How does a small protein grip an exposed β-strand and the surface around it? The strand's backbone needs hydrogen-bond partners, nearby aromatic rings need nonpolar cover, and the bordering loops present polar and charged groups. This is the problem posed by our target, an abasic site processing protein from Microbacteriaceae. All structures and binding effects described here come from computational prediction, with no laboratory measurement behind them.

Target sequence: MCGRFVVKDNTEGLLPDLFTGDFAGMRPNFNVAPSSPVTVVRERDGERSAPMVHWGFVPVWAKDFKKQRPQPINARIETVASSPMFRKAFATSRVLIPAAGYYEWTVTETGKQPHFIYESDAALAMAGIVSAWPDPSKAEDDPEKWRLSTAIITRDSHVRKGRHRGVGAR

Starting binder, a 77-residue minibinder: PISISFNEKLQILYIIDENGKKSEYPFSDLSEEIQALVLEMHKDMVSFAETGKLTEETHDRIESNAKKIVSLLKEEQ

Folding the sequences together gives this model.
Amino acid sequence: MCGRFVVKDNTEGLLPDLFTGDFAGMRPNFNVAPSSPVTVVRERDGERSAPMVHWGFVPVWAKDFKKQRPQPINARIETVASSPMFRKAFATSRVLIPAAGYYEWTVTETGKQPHFIYESDAALAMAGIVSAWPDPSKAEDDPEKWRLSTAIITRDSHVRKGRHRGVGAR
Amino acid sequence: PISISFNEKLQILYIIDENGKKSEYPFSDLSEEIQALVLEMHKDMVSFAETGKLTEETHDRIESNAKKIVSLLKEEQ
């Protein structure tokens, strides 16, 4: 489960094909937290953009953007396609979220165990989904009509129990 | 993506490689060079967990140490 990640200038340099625009609004942040703006890379009608988006998914049917609860920061890959909250965004509004790396914490019998996750030769491109919430106080042609929010698509971190390939590895 | 984690109580280094293969390395089996990198990386990650704050210097050290650990382990194969 991703709750913190890092954005560095190196992220823009490592994924130039995904970022064709100016990233002046994408600044280094070594502690990107829930509800903070995050850069998402999206493509609409063949055109890429990288808007800053609220991290905390607000469904289009919400009555109020700021008061909506829950605002999930993660959507599990196992259920995202069938979830009433996420399924439309998963079908039509998938995005990439660049990161230099991220940190996860697992609870074990010995306490919280930290994990660092990264790509060896590139920035991470985490999968995400975006909602465009229609502000009812704004006209349809108002540039502020649509408020964007995102959740990161995650999966269970139980990748290997040591024997899935039949090799008996530890 | 690659995942790296050290369990201080069990003294085991865990790595999940880019294909999802999980490897476990008892700390005592690691070279002295890798042991030093593991301890420094773990200390930095614990400090981040305890304080909730991460500086650029500390993150760069974690990343550099993680990449070096994985690189050295690959060379030992």
């Amino acid at each position: 489960m991703c709750g913190r990640f890092v954005v560095k200038d190196n992220t823009e340099g490592l994924l130039p094909d995904l970022f064709t625009g100016d990233f002046a609004g994408m600044r280094p942040n070594f502690n990107v937290a829930p509800s903070s703006p995050v850069t998402v890379v999206r493509e609409r009608d063949g055109e890429r953009s990288a808007p800053m988006v609220h991290w905390g998914f607000v469904p289009v049917w919400a009555k109020d953007f700021k008061k909506q609860r829950p605002q999930p920061i993660n959507a599990r890959i196992e259920t995202v396609a069938s979830s009433p909250m996420f399924r439309k965004a998963f079908a039509t509004s998938r995005v990439l979220i660049p990161a230099a790396g991220y940190y996860e914490w697992t609870v074990t019998e010995t306490g919280k165990q930290p994990h660092f996750i990264y790509e060896s030769d590139a920035a991470l491109a985490m999968a995400g989904i975006v909602s465009a919430w229609p502000d009812p106080s704004k006209a349809e042609d108002d540039p502020e009509k649509w408020r964007l929010s995102t959740a990161i698509i995650t999966r269970d971190s139980h990748v290997r129990k040591g024997r899935h390939r039949g090799v008996g590895a530890r | 993506p690659i995942s790296i984690s050290f369990n201080e109580k069990l003294q085991i280094l865990y790595i999940i490689d880019e294909n999802g293969k999980k490897s476990e390395y008892p700390f005592s089996d690691l070279s002295e060079e890798i042991q030093a990198l593991v301890l420094e990386m773990h200390k930095d990650m614990v400090s981040f967990a305890e304080t909730g704050k991460l500086t650029e210097e500390t993150h760069d050290r974690i990343e550099s140490n993680a990449k070096k650990i994985v690189s050295l382990l690959k060379e030992e194969q």

The binder's first strand pairs with the target's strand at F116 and Y118, while two helices cover target Y103, W105, P114 and F116. Each round makes substitutions in the baseline, the best design so far. Substitutions always refer to the binder, and target residues are identified as such.

Does the S3I+H59F variant bind the target less or more avidly than the baseline? Less avidly, the prediction says, so the starting design stays. On the first strand, I3 rests against target I117, which serine only grazed. In the second helix, F59 keeps the histidine's contacts with target V6, F30, Y103 and F116 and adds K8 and A100, but cannot hydrogen-bond to Y103. Added nonpolar contact does not ensure a gain, though either substitution could be at fault.

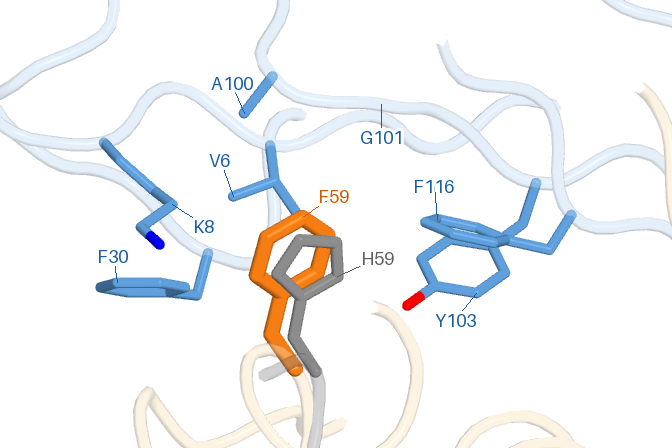
H59F near target V6, F30, Y103 and F116, with the old side chain gray, the new one orange and target residues blue. Here and below, any dashes link polar atoms that lie close in one sampled model; the text goes by what most predictions agree on, which may be fewer bonds.

Judge the A49M+L54N variant: does binding drop? No, predicted binding climbs, and this becomes the baseline. In the first helix, alanine reached only target W105, whereas the long, flexible M49 also reaches K112 and P114. In the following loop, N54 trades leucine's contact with target Y103 for a hydrogen bond to the backbone of target F30. Binder F48 also gains contact with target N31. Both fuller packing and the new polar anchor plausibly help.

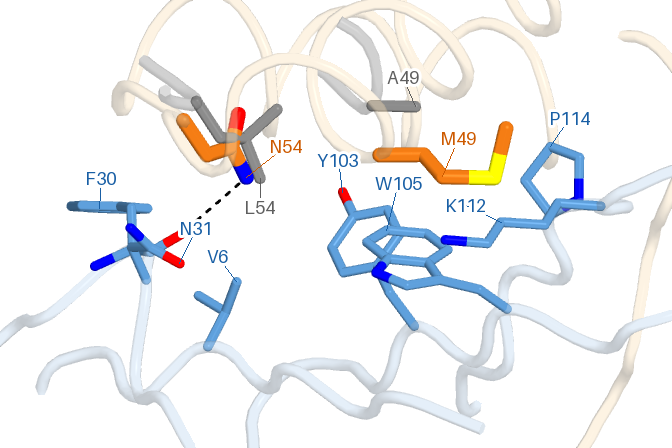
A49M+L54N with target F30, Y103, W105, K112 and P114.

Does K22R+F48I give the target a stronger partner? No, an equivalent one in the model, and the baseline stands. K22, on the third strand, lies near the like-charged target R160, while R22 just brushes target H158. In the first helix, I48 keeps target Y103 and W105 but gives up R4 and N31, and the backbone of binder G52 now bonds to target R4. An aromatic ring seems unnecessary at 48.

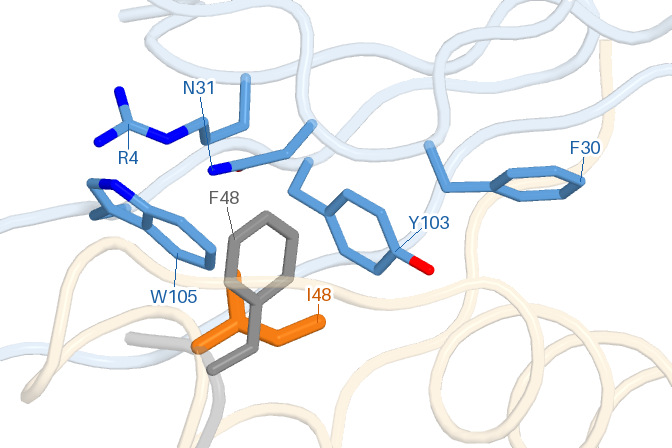
F48I with target R4, N31, Y103 and W105.

Is the N54L+K67R variant a less or more avid binder? Less avid, as computed, so it is set aside. Restoring leucine recovers contact with target Y103 but forfeits the bond to the F30 backbone. In the second helix, R67 keeps lysine's contacts with target Y118 and the S120 backbone and adds a bond to the E119 backbone. Binder F48 loses target N31, and binder A66 loses target Y118. This fits a useful role for N54, although the arginine may share the blame.

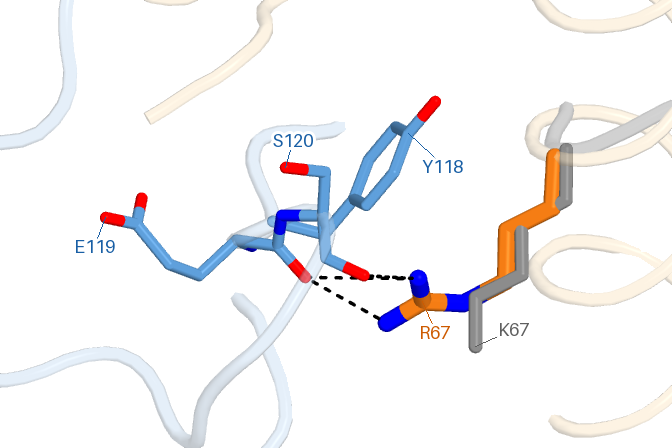
K67R with target Y118, E119 and S120.

Does binding drop with I4L+L10Q? No, it is predicted to hold steady, and the baseline is kept. On the first strand, L4 preserves the backbone pairing with target F116 while its side chain moves from that ring to target Y118. In the loop beyond, Q10 only skims target T110, where leucine packed. Since strand pairing uses main-chain atoms, it can plausibly survive such side-chain exchanges.

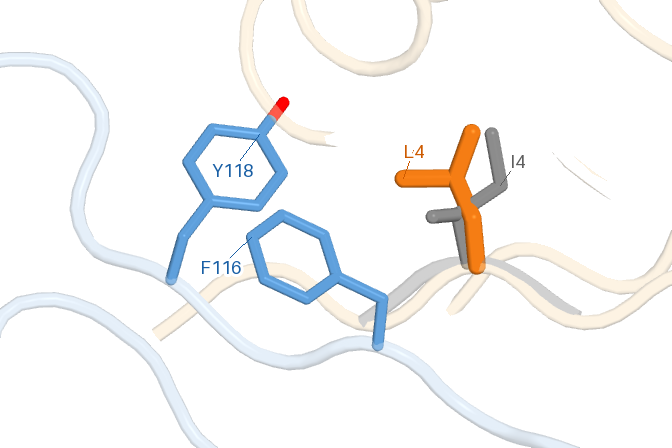
I4L with target F116 and Y118.

Could K22R+F48A make a stronger partner for the target? No, the modelled partner is equivalent, and neither substitution is kept. This time R22 lies against target H158 and bonds to its backbone. A48 has no lasting target contact, while binder M49 leaves target K112 and picks up Y103 and E104. Either the phenylalanine contributes little, or the arginine and the shifted methionine compensate for it.

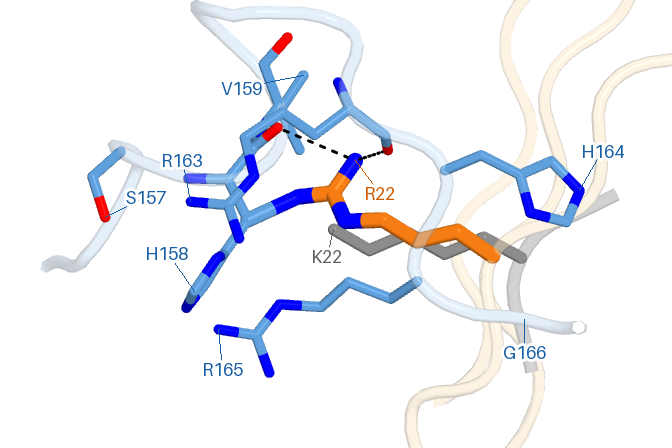
K22R with target S157, H158 and V159.

With P1L+L10D, is the target bound less or more avidly? Equally avidly, by prediction, leaving the baseline unchanged. At the N-terminus, L1 covers target I117 and L124 as proline did, and its contact with target E119 becomes a backbone hydrogen bond. D10 largely withdraws from target T110, and binder A66 loses target Y118. Having accepted both glutamine and aspartate, position 10 appears not to need leucine's packing.

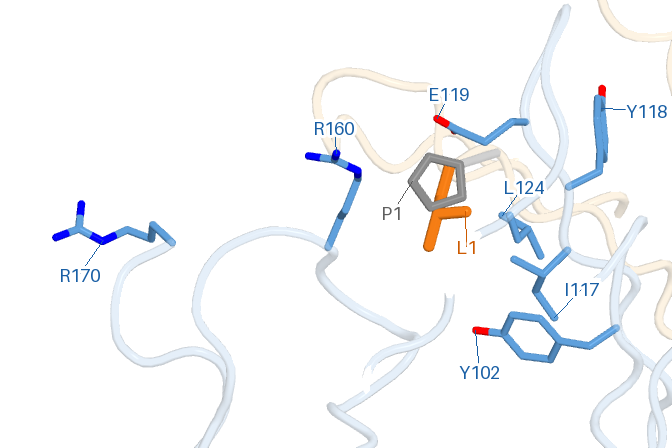
P1L with target I117, E119 and L124.

Consider K22V+A66K: does binding drop? Yes, the computed binding drops, and the variant is discarded. V22 removes the charge near target R160 and makes no consistent contact. In the second helix, A66 fits against target F116 and Y118, but K66 retains only Y118. The first strand gains some contacts, while binder P1, M45 and F48 lose target L124, H115 and N31, respectively. A long, charged side chain probably suits this aromatic surface poorly, though its effect is not isolated.

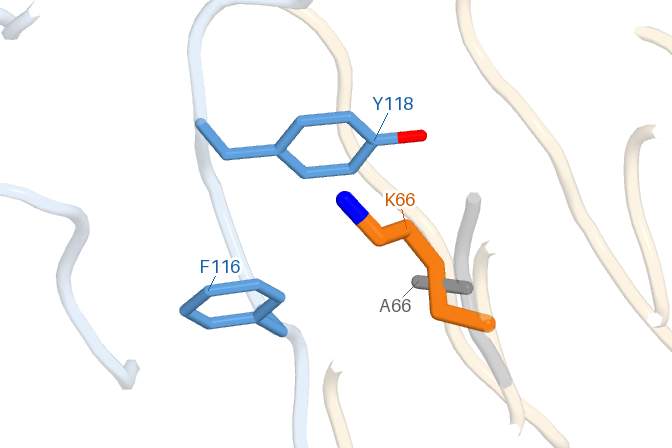
A66K with target F116 and Y118.

Does M45Y+M49L offer the target a stronger partner? No, a weaker one is predicted, so both methionines stay in the first helix. Y45 keeps target P114 and F116 and bonds to the F116 backbone, but loses H115. L49 keeps target W105 and P114 but falls short of K112. Binder H42 also loses target P114, and binder A66 loses target Y118. Flexible, unbranched methionine may follow this surface better than a rigid ring or a branched chain.

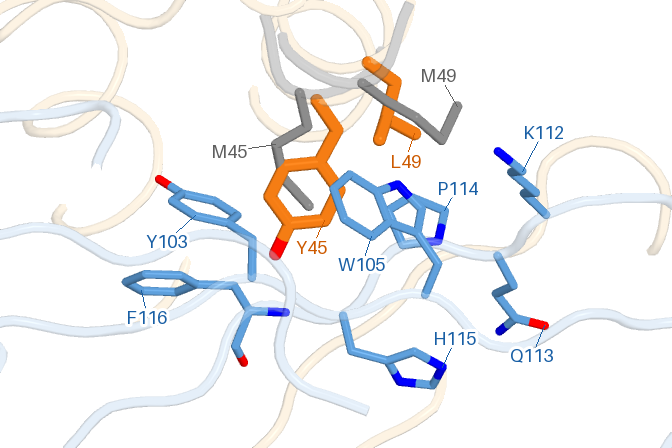
M45Y+M49L with target W105, K112, P114, H115 and F116.

Does I2V+E63K bind less or more avidly than the baseline? Equally avidly in the model, so it is not adopted. V2 maintains the strand pairing and packing with target Y118. In the second helix, K63 gives up the salt bridge to target K8, stays on F116, and reaches Y118 and the E119 backbone. The binder shifts position, and its E56 now pairs with target K8, which may offset the charge reversal.

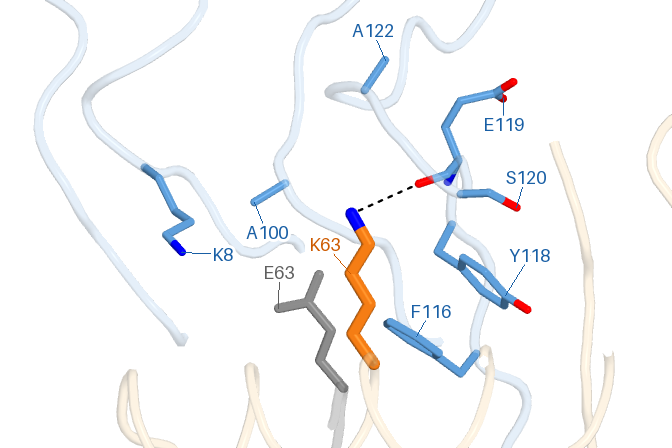
E63K with target K8, F116, Y118 and E119.

What of I4S+H59W: does binding drop? No, predicted binding holds steady, and the baseline remains. S4 loses side-chain contact with target F116 but keeps the backbone pairing. W59 retains histidine's packing and extends to target A100 and G101, without the hydrogen bond to Y103. That bond therefore seems dispensable here, so its loss is an incomplete explanation for the earlier S3I+H59F result.

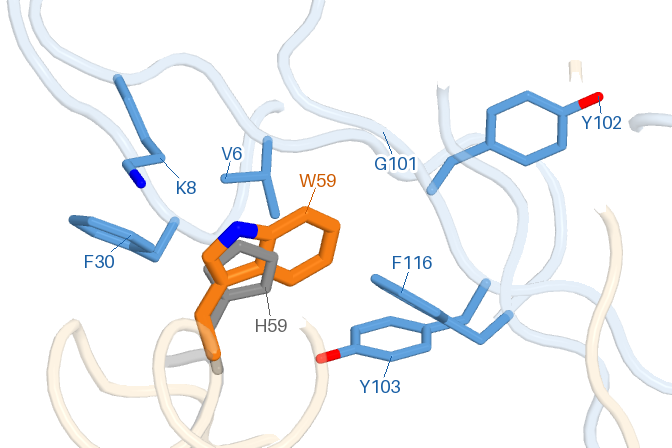
H59W with target V6, F30, G101, Y103 and F116.

Does the target find a stronger partner in S5H+F6S? No, a far weaker one, as modelled, and it is rejected. On the first strand, S5 bonds to target Q113 and the P114 backbone. The bulkier H5 loses those bonds and forms one to target H115. Position 6 hardly meets the target with either side chain. The binder shifts, and its P1, I4 and K9 come away from target L124, F116 and T110. Serine's small hydroxyl may hold the strand in place, or F6 may support the binder's own fold.

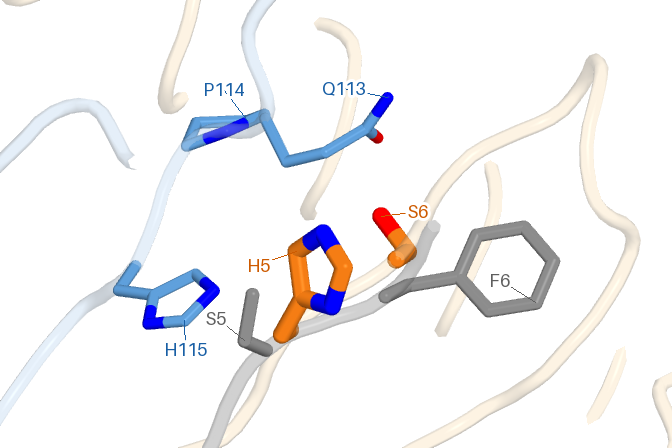
S5H+F6S with target Q113, P114 and H115.

Is the P1S+E56R variant less or more avid for the target? More avid, the prediction says, and it becomes the baseline. S1 gives up proline's packing on target I117, E119 and L124, making a backbone hydrogen bond to E119 instead. In the second helix, R56 stays against target F30 and adds a salt bridge to target D9. Matching that acidic residue is an attractive explanation, but the serine may contribute too.

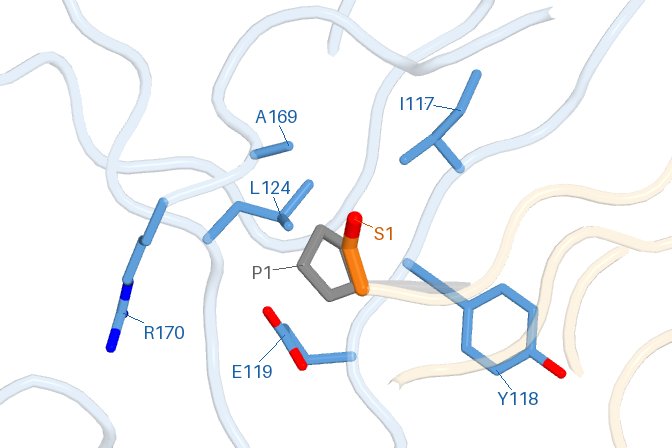
P1S with target I117, E119 and L124.

Judge G52Y+I62Y: does binding drop? Yes, it drops steeply in the prediction, and both substitutions are abandoned. In the loop between the helices, Y52 keeps glycine's backbone bond to target N31 and adds contact with target R4. In the second helix, Y62 keeps target F116 but loses Y103. Binder H42 loses target P114, and binder M45 moves from target H115 and F116 to Y103. The rings may crowd the helices, or the loop may need glycine's backbone freedom.

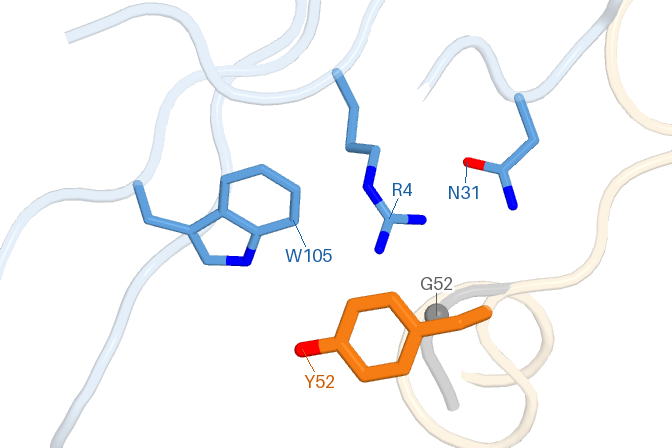
G52Y with target R4, N31 and W105.

Does S47Y+F48L give the target a stronger partner? Yes, a stronger one is predicted, making this the new baseline. Neither serine nor tyrosine at 47, in the first helix, holds a target contact. L48 keeps target Y103 and W105, releases R4 and N31, and binder G52 gains a backbone bond to target R4. Much the same happened with isoleucine at 48 without any gain, so the contacts do not explain this result. Leucine and tyrosine both favor helices more than serine does, but either substitution could be responsible.

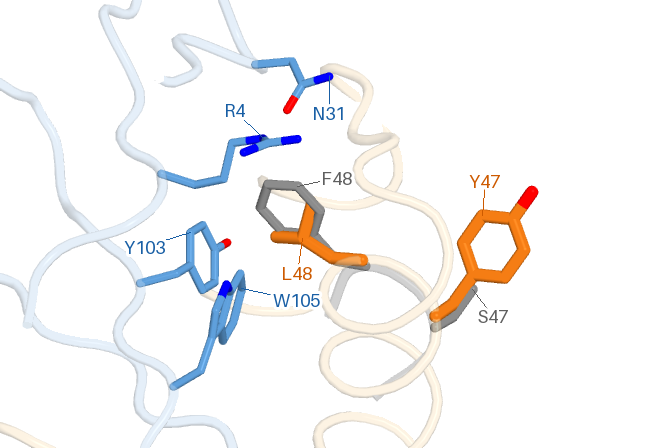
S47Y+F48L with target R4, N31, Y103 and W105.

Does K9E+L10F bind the target less or more avidly? Less avidly, as computed, so the baseline holds. In the loop after the first strand, E9 stays against target T110 and adds a hydrogen bond to it. F10 loses leucine's contact with that threonine, and binder N7 loses its bond to it. Since position 10 tolerated reduced contact before, likelier causes are the charge reversal or the ring's bulk disturbing the loop.

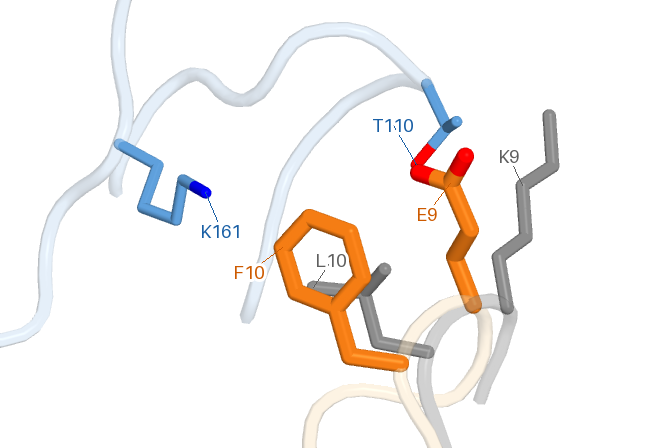
K9E+L10F with target T110 and K161.

Does binding drop with R56E+K67R? Yes, predicted binding falls sharply, and the baseline is retained. E56 still touches target F30 but loses the salt bridge, returning a negative charge to the vicinity of target D9. R67 keeps target Y118 and bonds to the E119 and S120 backbones. This supports a role for R56, with a caveat: K67R appears in two weakened variants and is never tested alone.

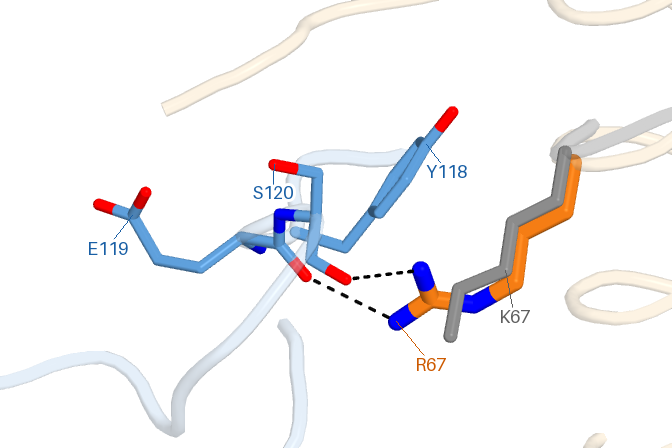
K67R with target Y118, E119 and S120.

The best design overall carries P1S+S47Y+F48L+A49M+L54N+E56R. It is predicted to bind far better than the starting design, with a confidently modelled interface.

Final binder: SISISFNEKLQILYIIDENGKKSEYPFSDLSEEIQALVLEMHKDMVYLMETGKNTRETHDRIESNAKKIVSLLKEEQ

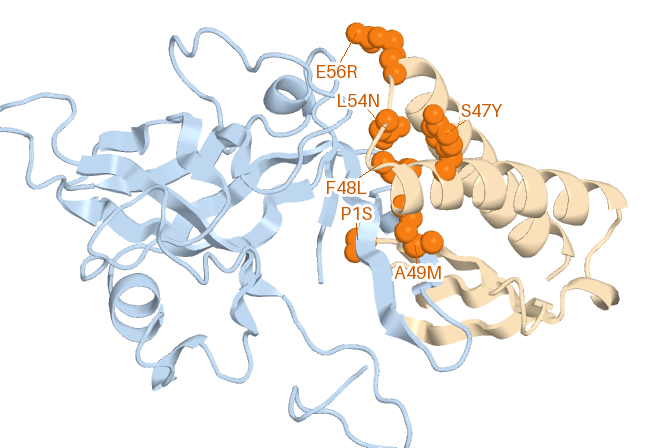
The whole final complex, with the target pale blue, the binder pale orange and side chains that differ from the start as orange spheres.

What does this target want? The predictions favor a binder strand whose backbone at positions 2 and 4 pairs with target Y118 and F116, with some freedom in those side chains. Small, polar S5 and N7 supply hydrogen bonds along target T110, Q113 and P114.

Over target Y103, W105, P114 and F116, they favor flexible methionines at 45 and 49, leucine at 48, isoleucine at 62 and a small alanine at 66. Histidine suits 59, with tryptophan tolerated. Around the edge, they favor glycine at 52 bonding through its backbone to target R4 and N31, asparagine at 54 for the target F30 backbone, and arginine at 56 opposite target D9. Acidic D60 and E63 meet target K8, although E63 appears replaceable.

The predictions discourage tyrosine at 45, 52 or 62, lysine at 66, glutamate at 56, arginine at 67, and the pairs S3I+H59F, S5H+F6S and K9E+L10F. Because substitutions come in pairs, each single-position preference remains an inference. Overall, the favored side chains match the local shape and charge while leaving their neighbors' contacts intact.